# Nanobody mutations against a DUF86 domain-containing protein

Target, a DUF86 domain-containing protein: MRNDRIFIEHILISISAIESFIKDVDKNHFLKNRMIQSAIIREIEIIGEAAKNISKETRNKNRHIPWKQITGMRDQLIHHYFGVDLQLVWNTIVKAISPLKKQIENLRKELS

Starting nanobody, numbered sequentially along the chain: EVQLVESGGGLVQAGGSLRLSCVASGINVEEHSFAWYRQPPGNERDWVATILGFFIEYADSVKGRFTVSRDNAKNTLYLQMNSLEPEDTATYYCWDTNDRIWGQGTLVTVSS

The predicted pose of the binder on its target:
């Protein structure tokens, strides 16, 4: 889809924001800092929304990217009644953001 | 040098189970994203499953029957295949999606 590049760039911008927010931040600092927590949660929502807008054609060609998990990421980490599972949020960004960034960068190269 | 070596394939009767292994060298499996693909005889490679951080996603045809897991101490990925059907007959490949390195494949044959 011709608009896919725009949404791919949105995902990369939000990943870079997350990386910036946790620069020099350890787990304990993250768990105690509501401003950082709220900022990261917003970026996760942006990533999920942008991924929803990537065309089915592009997503079908790139099944190795876990599109359903990315688009549903907010609902997985955040509960209306029970609040945010902050330990799961931290583990997700520490372990998933870097390989996700690489996958989205590779996708961008393929669409140029 | 990054290398991936699959093993555990073989002949199994329909309804049976197999566990495939993908041993990695030259990288830490915890830090990379991986996918399992399969190539049925005379057909193209089909995506089976992806693991990226905590995110695990399966093709609809294997969901509920196949499970991906990771053993970081052994630097190994697993594909547990249960309730096998003849249409699961294929050569199974693991793929480091970050480095774009394929394993050599392991053949699974499911007899009726």

Every structure and outcome described here was computed, and none rests on a binding measurement.

## F55->W

In CDR2 of the nanobody, F55 lay against target residues P66, Q69 and M73. With tryptophan there, the candidate was predicted to bind much more tightly, and it became the parent. W55 kept those contacts and also reached the target's I70, T92 and A96. The larger ring system probably covered more of this mostly nonpolar helical surface.

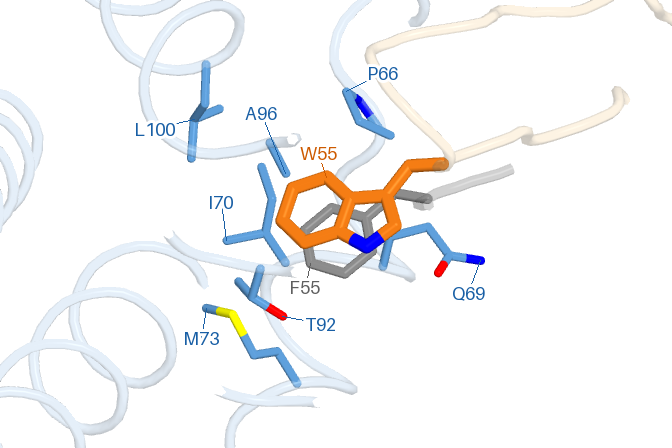
F55->W beside target P66, Q69, I70, M73, T92 and A96, with the old side chain gray, the new one orange and target residues blue. The close-ups each come from a single predicted structure, whose polar contacts are dashed; the text follows the consensus of the predictions, so the two can differ.

## E30->D, F34->M and F54->D

The parent's E30 and F34, in CDR1, had no lasting contact with the target, while F54 in CDR2 rested on target N91, T92 and K95. By the model, this candidate was more likely to bind, and all three mutations were carried forward.

D54 formed a salt bridge with target K95, while D30 and M34 stayed out of contact. Elsewhere, nanobody D46 paired with target R63, and W55 lost target P66. An acid suits a neighboring lysine, but its contribution could not be separated from the other mutations.

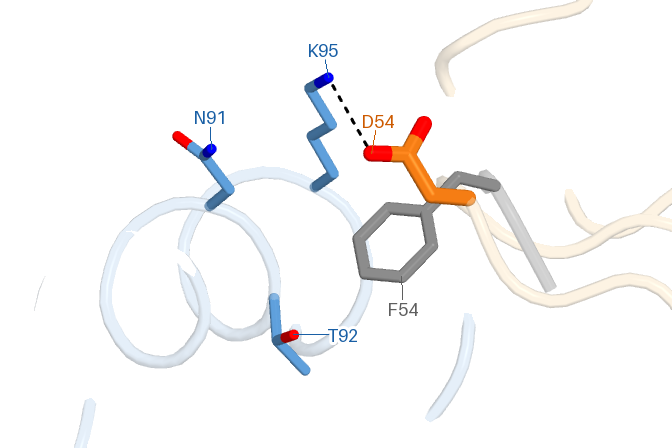
F54->D with target N91, T92 and K95.

## H32->V and S33->A

Within CDR1, H32 only grazed target P99, and S33 touched and hydrogen-bonded to target Q103. The pair of mutations gave tighter predicted binding, so this candidate replaced the parent. V32 still only brushed P99, and A33 stayed against Q103 without the hydrogen bond. The contacts did not explain the gain, and neither mutation was tried alone.

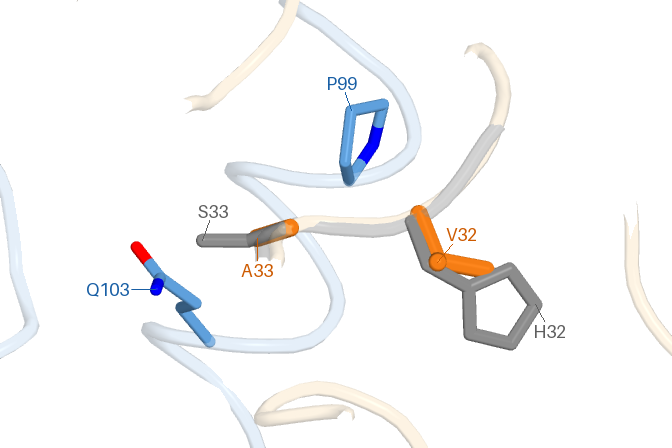
H32->V and S33->A near target P99 and Q103.

## E57->I

E57 in CDR2 lay along target P66, K68 and Q69 and hydrogen-bonded to the backbone of the last two. The isoleucine candidate was predicted to bind far more weakly and was dropped. I57 touched only P66, and nanobody W55 lost target I70. Backbone NH groups at the start of a helix are good partners for a carboxylate, which likely explained why a hydrocarbon side chain could not stand in.

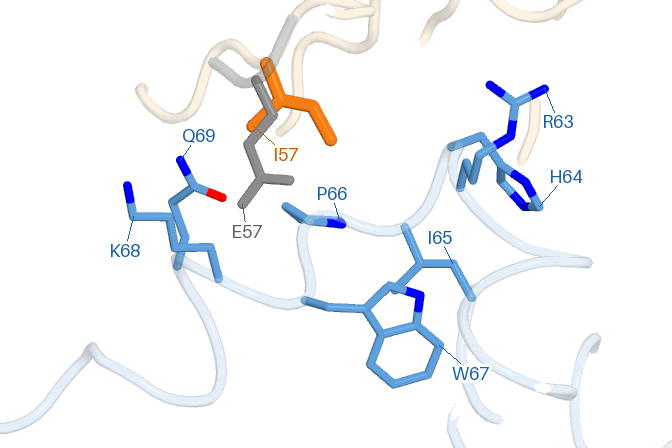
E57->I beside the target stretch from R63 to Q69.

## A33->L

The parent's A33 had a single partner, target Q103. Leucine made binding much less likely, by the model, and alanine stayed. L33 touched target H64 as well as Q103, but nanobody L52 lost target P66, and two CDR3 hydrogen bonds disappeared while another formed. The extra bulk may have nudged the neighboring loops out of place.

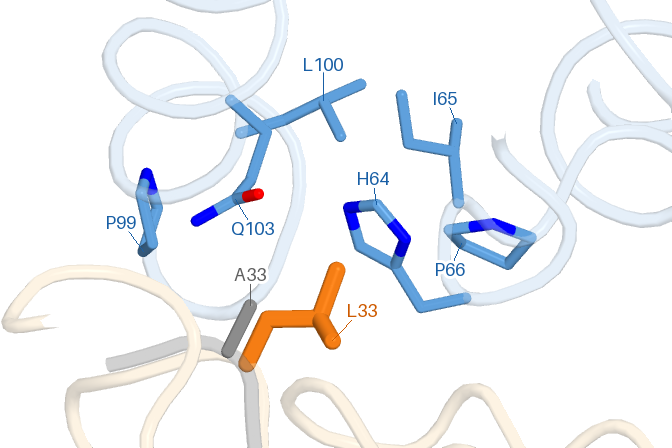
A33->L among target H64, P66, P99, L100 and Q103.

## A33->F and N98->V

This candidate altered A33, next to target Q103, together with N98 in CDR3. N98 touched target P99 and K102, hydrogen-bonded to the P99 backbone, and used its own backbone to bond to target N106. The model rated the candidate far less likely to bind, and it was set aside. No reliable complex emerged. Crowding at position 33 and loss of the asparagine amide were both plausible causes.

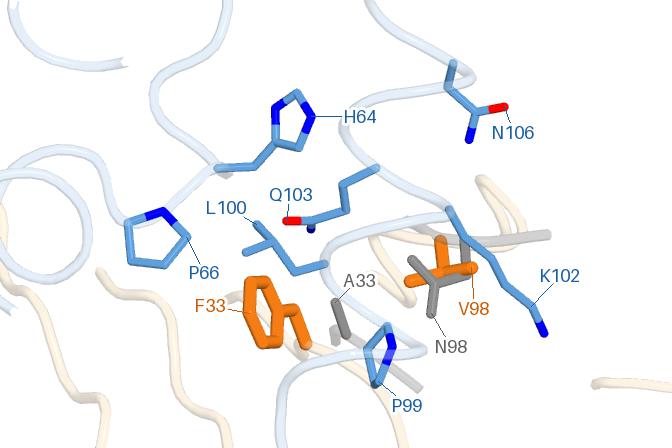
A33->F and N98->V with target H64, P99, K102, Q103 and N106.

## N98->F

Here only the nanobody's N98 changed, the residue bonded to target P99 and N106 and lying against K102. Predicted binding was much weaker, and the parent was kept. The model could not place this candidate with confidence. A phenyl ring is bulky and cannot donate a conventional hydrogen bond, so the result suggested a need for a small polar group beside the target helix.

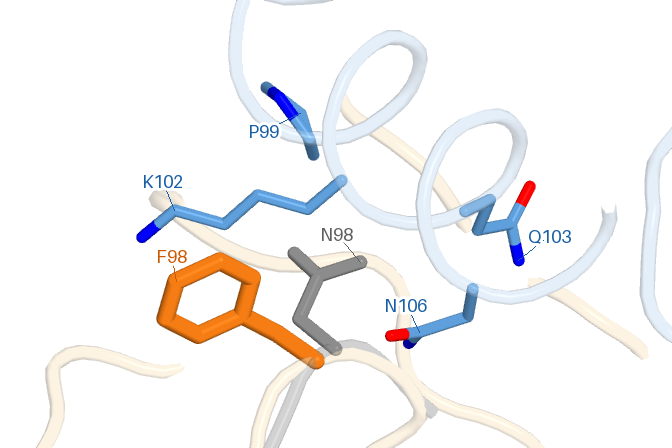
N98->F overlaid on the parent's pose, near target P99, K102, Q103 and N106.

## T50->I and T97->A

Both threonines touched target H64. T50 in CDR2 also hydrogen-bonded to its backbone, and T97 in CDR3 bonded to target Q103 and, through its own backbone, to N106. The candidate was predicted to bind much more weakly and went no further.

I50 touched H64 and P66 without a hydrogen bond, and A97 had only a backbone bond to Q103. Nanobody N98 traded its bonds to target P99 and N106 for one to Q103. Removing either hydroxyl, or both, probably disturbed this polar network.

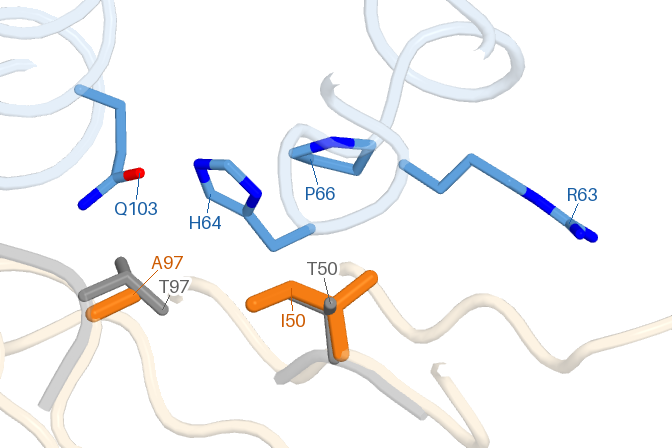
T50->I and T97->A with target R63, H64, P66 and Q103.

## L52->G and E57->Y

In CDR2, L52 nestled among target P66, A96, P99 and L100, and E57 held the backbone of target K68 and Q69. Binding became far less likely, by the model, so neither mutation was retained. The candidate had no dependable binding pose. Glycine would leave a nonpolar patch uncovered and tyrosine would remove the carboxylate, and either could have been enough.

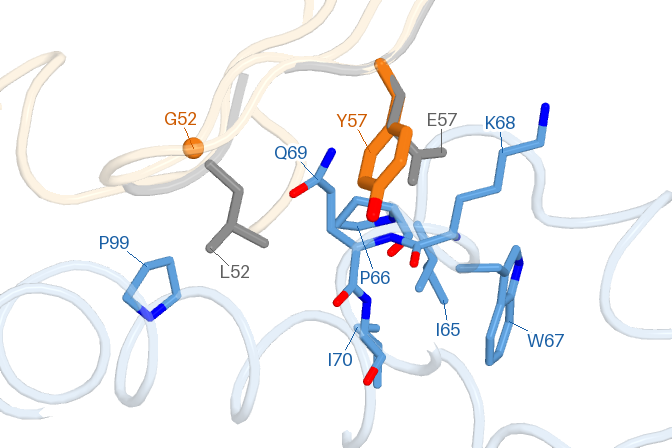
L52->G and E57->Y overlaid on the parent's pose, with target P66, K68, Q69 and P99.

## E31->D, V32->L and W55->F

The nanobody's E31 and V32 only skimmed target P99, whereas W55 covered target Q69, I70, M73, T92 and A96. This combination was predicted to bind far more weakly than the parent, which stayed. D31 and L32 remained marginal, and F55 touched P66, Q69 and T92, giving up I70, M73 and A96. Given the earlier gain from F55->W alone, the smaller ring was the likeliest cause, although the CDR1 mutations may have contributed.

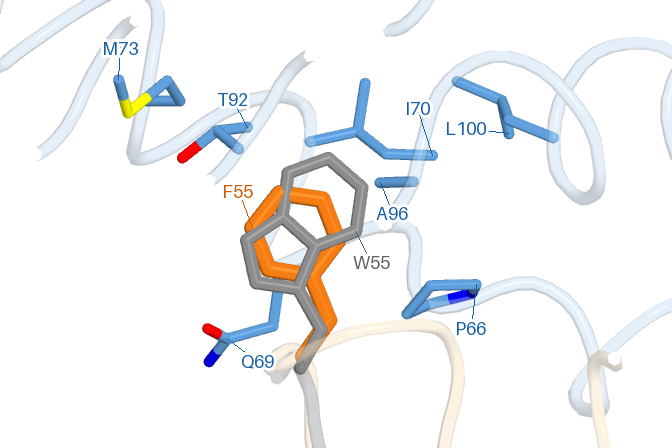
W55->F with target P66, Q69, I70, M73, T92 and A96.

## D54->E, W95->Y and T97->P

The parent's D54 paired with target K95. In CDR3, W95 and T97 both touched target H64, and T97 also bonded to target Q103 and N106. The model made this candidate much less likely to bind, and it was discarded.

E54 preserved the salt bridge, but Y95 had no stable contact. P97 touched H64 and Q103 without hydrogen bonds, as fits a residue lacking both a hydroxyl and a backbone NH. Nanobody W47 and T50 also lost interactions with H64, so a looser hold on that histidine may have mattered.

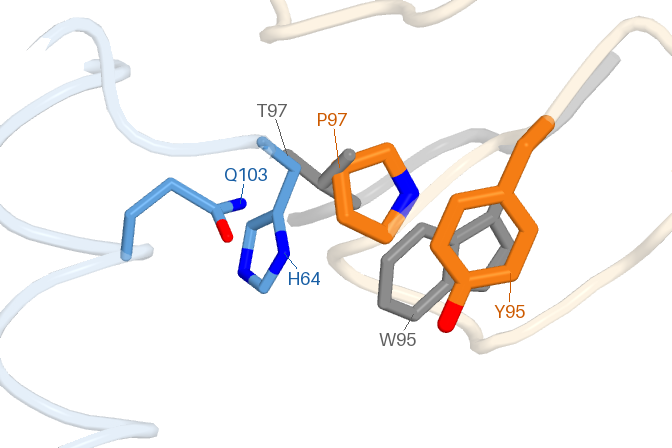
W95->Y and T97->P beside target H64 and Q103.

## I56->L, T97->R and N98->D

I56 in CDR2 hardly met target Q69, while T97 and N98 tied CDR3 to target H64, P99, K102, Q103 and N106. Much weaker binding was predicted, leaving the parent in place. With no trustworthy pose, the cause was uncertain. Arginine may have been too long for the threonine's space, and aspartate, though shaped like asparagine, cannot normally donate a side-chain hydrogen bond to a backbone carbonyl.

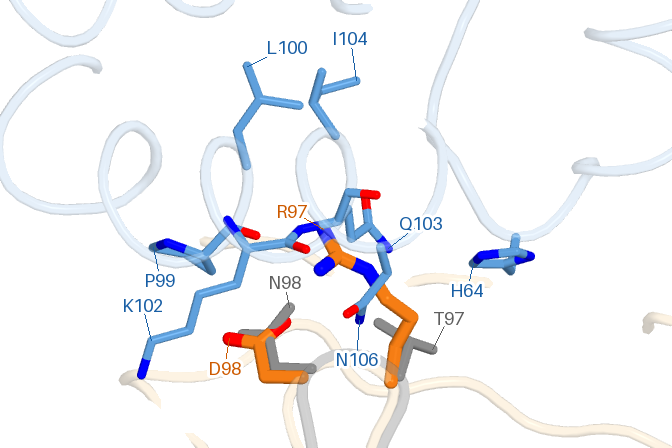
T97->R and N98->D overlaid on the parent's pose, with target H64, P99, K102, Q103 and N106.

## T50->I, E57->D and R100->F

Nanobody T50 bonded to the backbone of target H64, and E57 to that of target K68 and Q69. R100 in CDR3 touched target N106 and formed a salt bridge with E110. The candidate was far less likely to bind, by the model, and was not kept. Its placement on the target was unresolved. The mutations removed a hydroxyl, shortened an acid and eliminated a positive charge, so each could have broken a polar link.

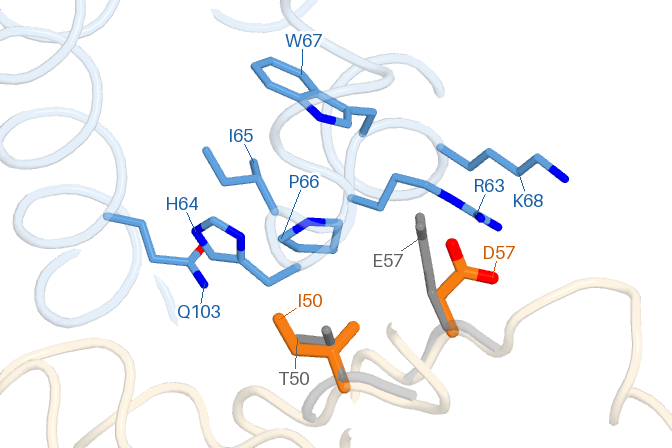
T50->I and E57->D overlaid on the parent's pose, with target R63, H64, P66 and K68.

## T97->K

The parent's T97 touched target H64 and hydrogen-bonded to target Q103 and N106. Lysine alone was enough for a large drop in predicted binding strength, and threonine remained. The model found no convincing arrangement for the complex. Together with the candidates carrying alanine, proline or arginine here, this suggested that both the compact shape and the hydroxyl of threonine suited the site.

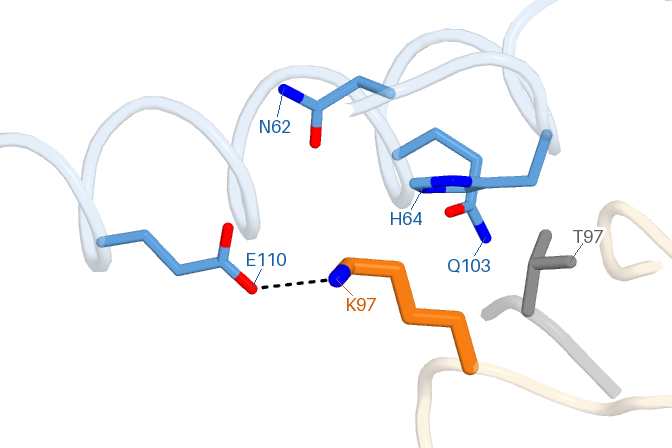
T97->K with target N62, H64, Q103 and E110.

## V32->A and A33->I

In CDR1, V32 made glancing contact with target P99 and A33 rested on target Q103. This candidate was predicted to bind much more weakly, and the parent stood. A32 had no steady contact and I33 reached both P99 and Q103, but nanobody L52 lost target P66 and L100, and W47 lost target H64. New polar links, including nanobody D30 to target K95, evidently did not compensate. The pattern resembled A33->L and again hinted at crowding.

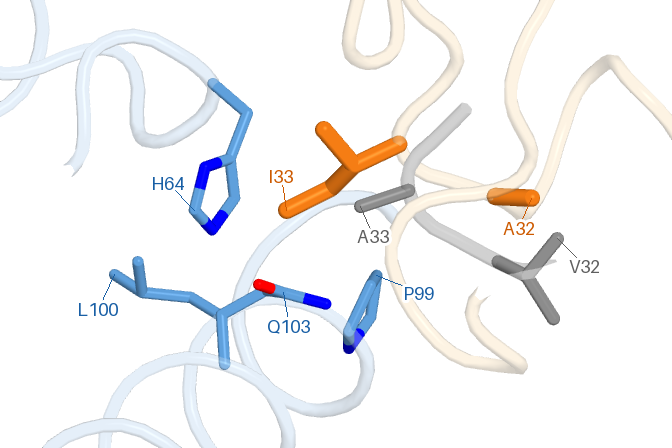
V32->A and A33->I near target H64, P99, L100 and Q103.

## L52->F and D54->E

The nanobody's L52 sat against target P66, A96, P99 and L100, and D54 paired with target K95. By the model, the candidate was much less likely to bind, and it was rejected. It could not be positioned reliably. Since E54 had kept the salt bridge in an earlier candidate, a poor fit of the rigid phenyl ring seemed the likelier cause, though neither mutation was isolated.

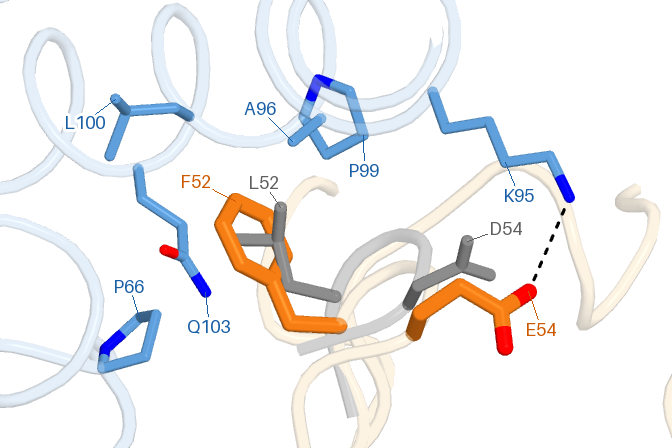
L52->F and D54->E with target P66, K95, A96, P99 and L100.

## Final design

The best design came from the third candidate and carried E30->D, H32->V, S33->A, F34->M, F54->D and F55->W. It was predicted to bind far more tightly than the starting nanobody, with a confidently modelled interface.

Final sequence: EVQLVESGGGLVQAGGSLRLSCVASGINVDEVAMAWYRQPPGNERDWVATILGDWIEYADSVKGRFTVSRDNAKNTLYLQMNSLEPEDTATYYCWDTNDRIWGQGTLVTVSS

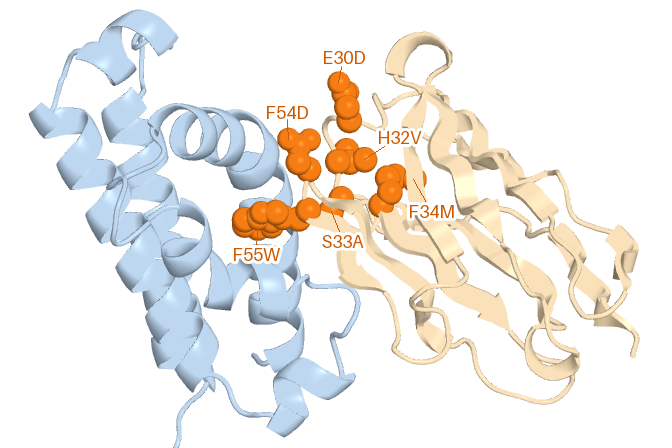
The whole final complex, with the target pale blue, the nanobody pale orange and side chains that differ from the start as orange spheres.

## What the target wants from a binder

The predictions favored nonpolar CDR2 side chains of the right size. Tryptophan at nanobody position 55, covering target Q69, I70, M73, T92 and A96, gave the only gain traceable to one mutation. Leucine at 52 fitted among target P66, A96, P99 and L100, where candidates with glycine or phenylalanine fared poorly.

Around this patch, they favored well-placed polar groups: nanobody E57 for the backbone of target K68 and Q69, T97 for Q103, and N98 for the P99 backbone. Single mutations supported all three. Evidence for D54 opposite target K95, R100 opposite E110, and T50 and W95 at H64 came only from combined mutations. Framework residues Y37 and W47 also touched target H64 but were never varied.

The predictions argued against bulk at nanobody position 33, where alanine sufficed, against long basic residues at 97, and against trading hydrogen-bonding side chains for hydrophobic ones at 57 or 98.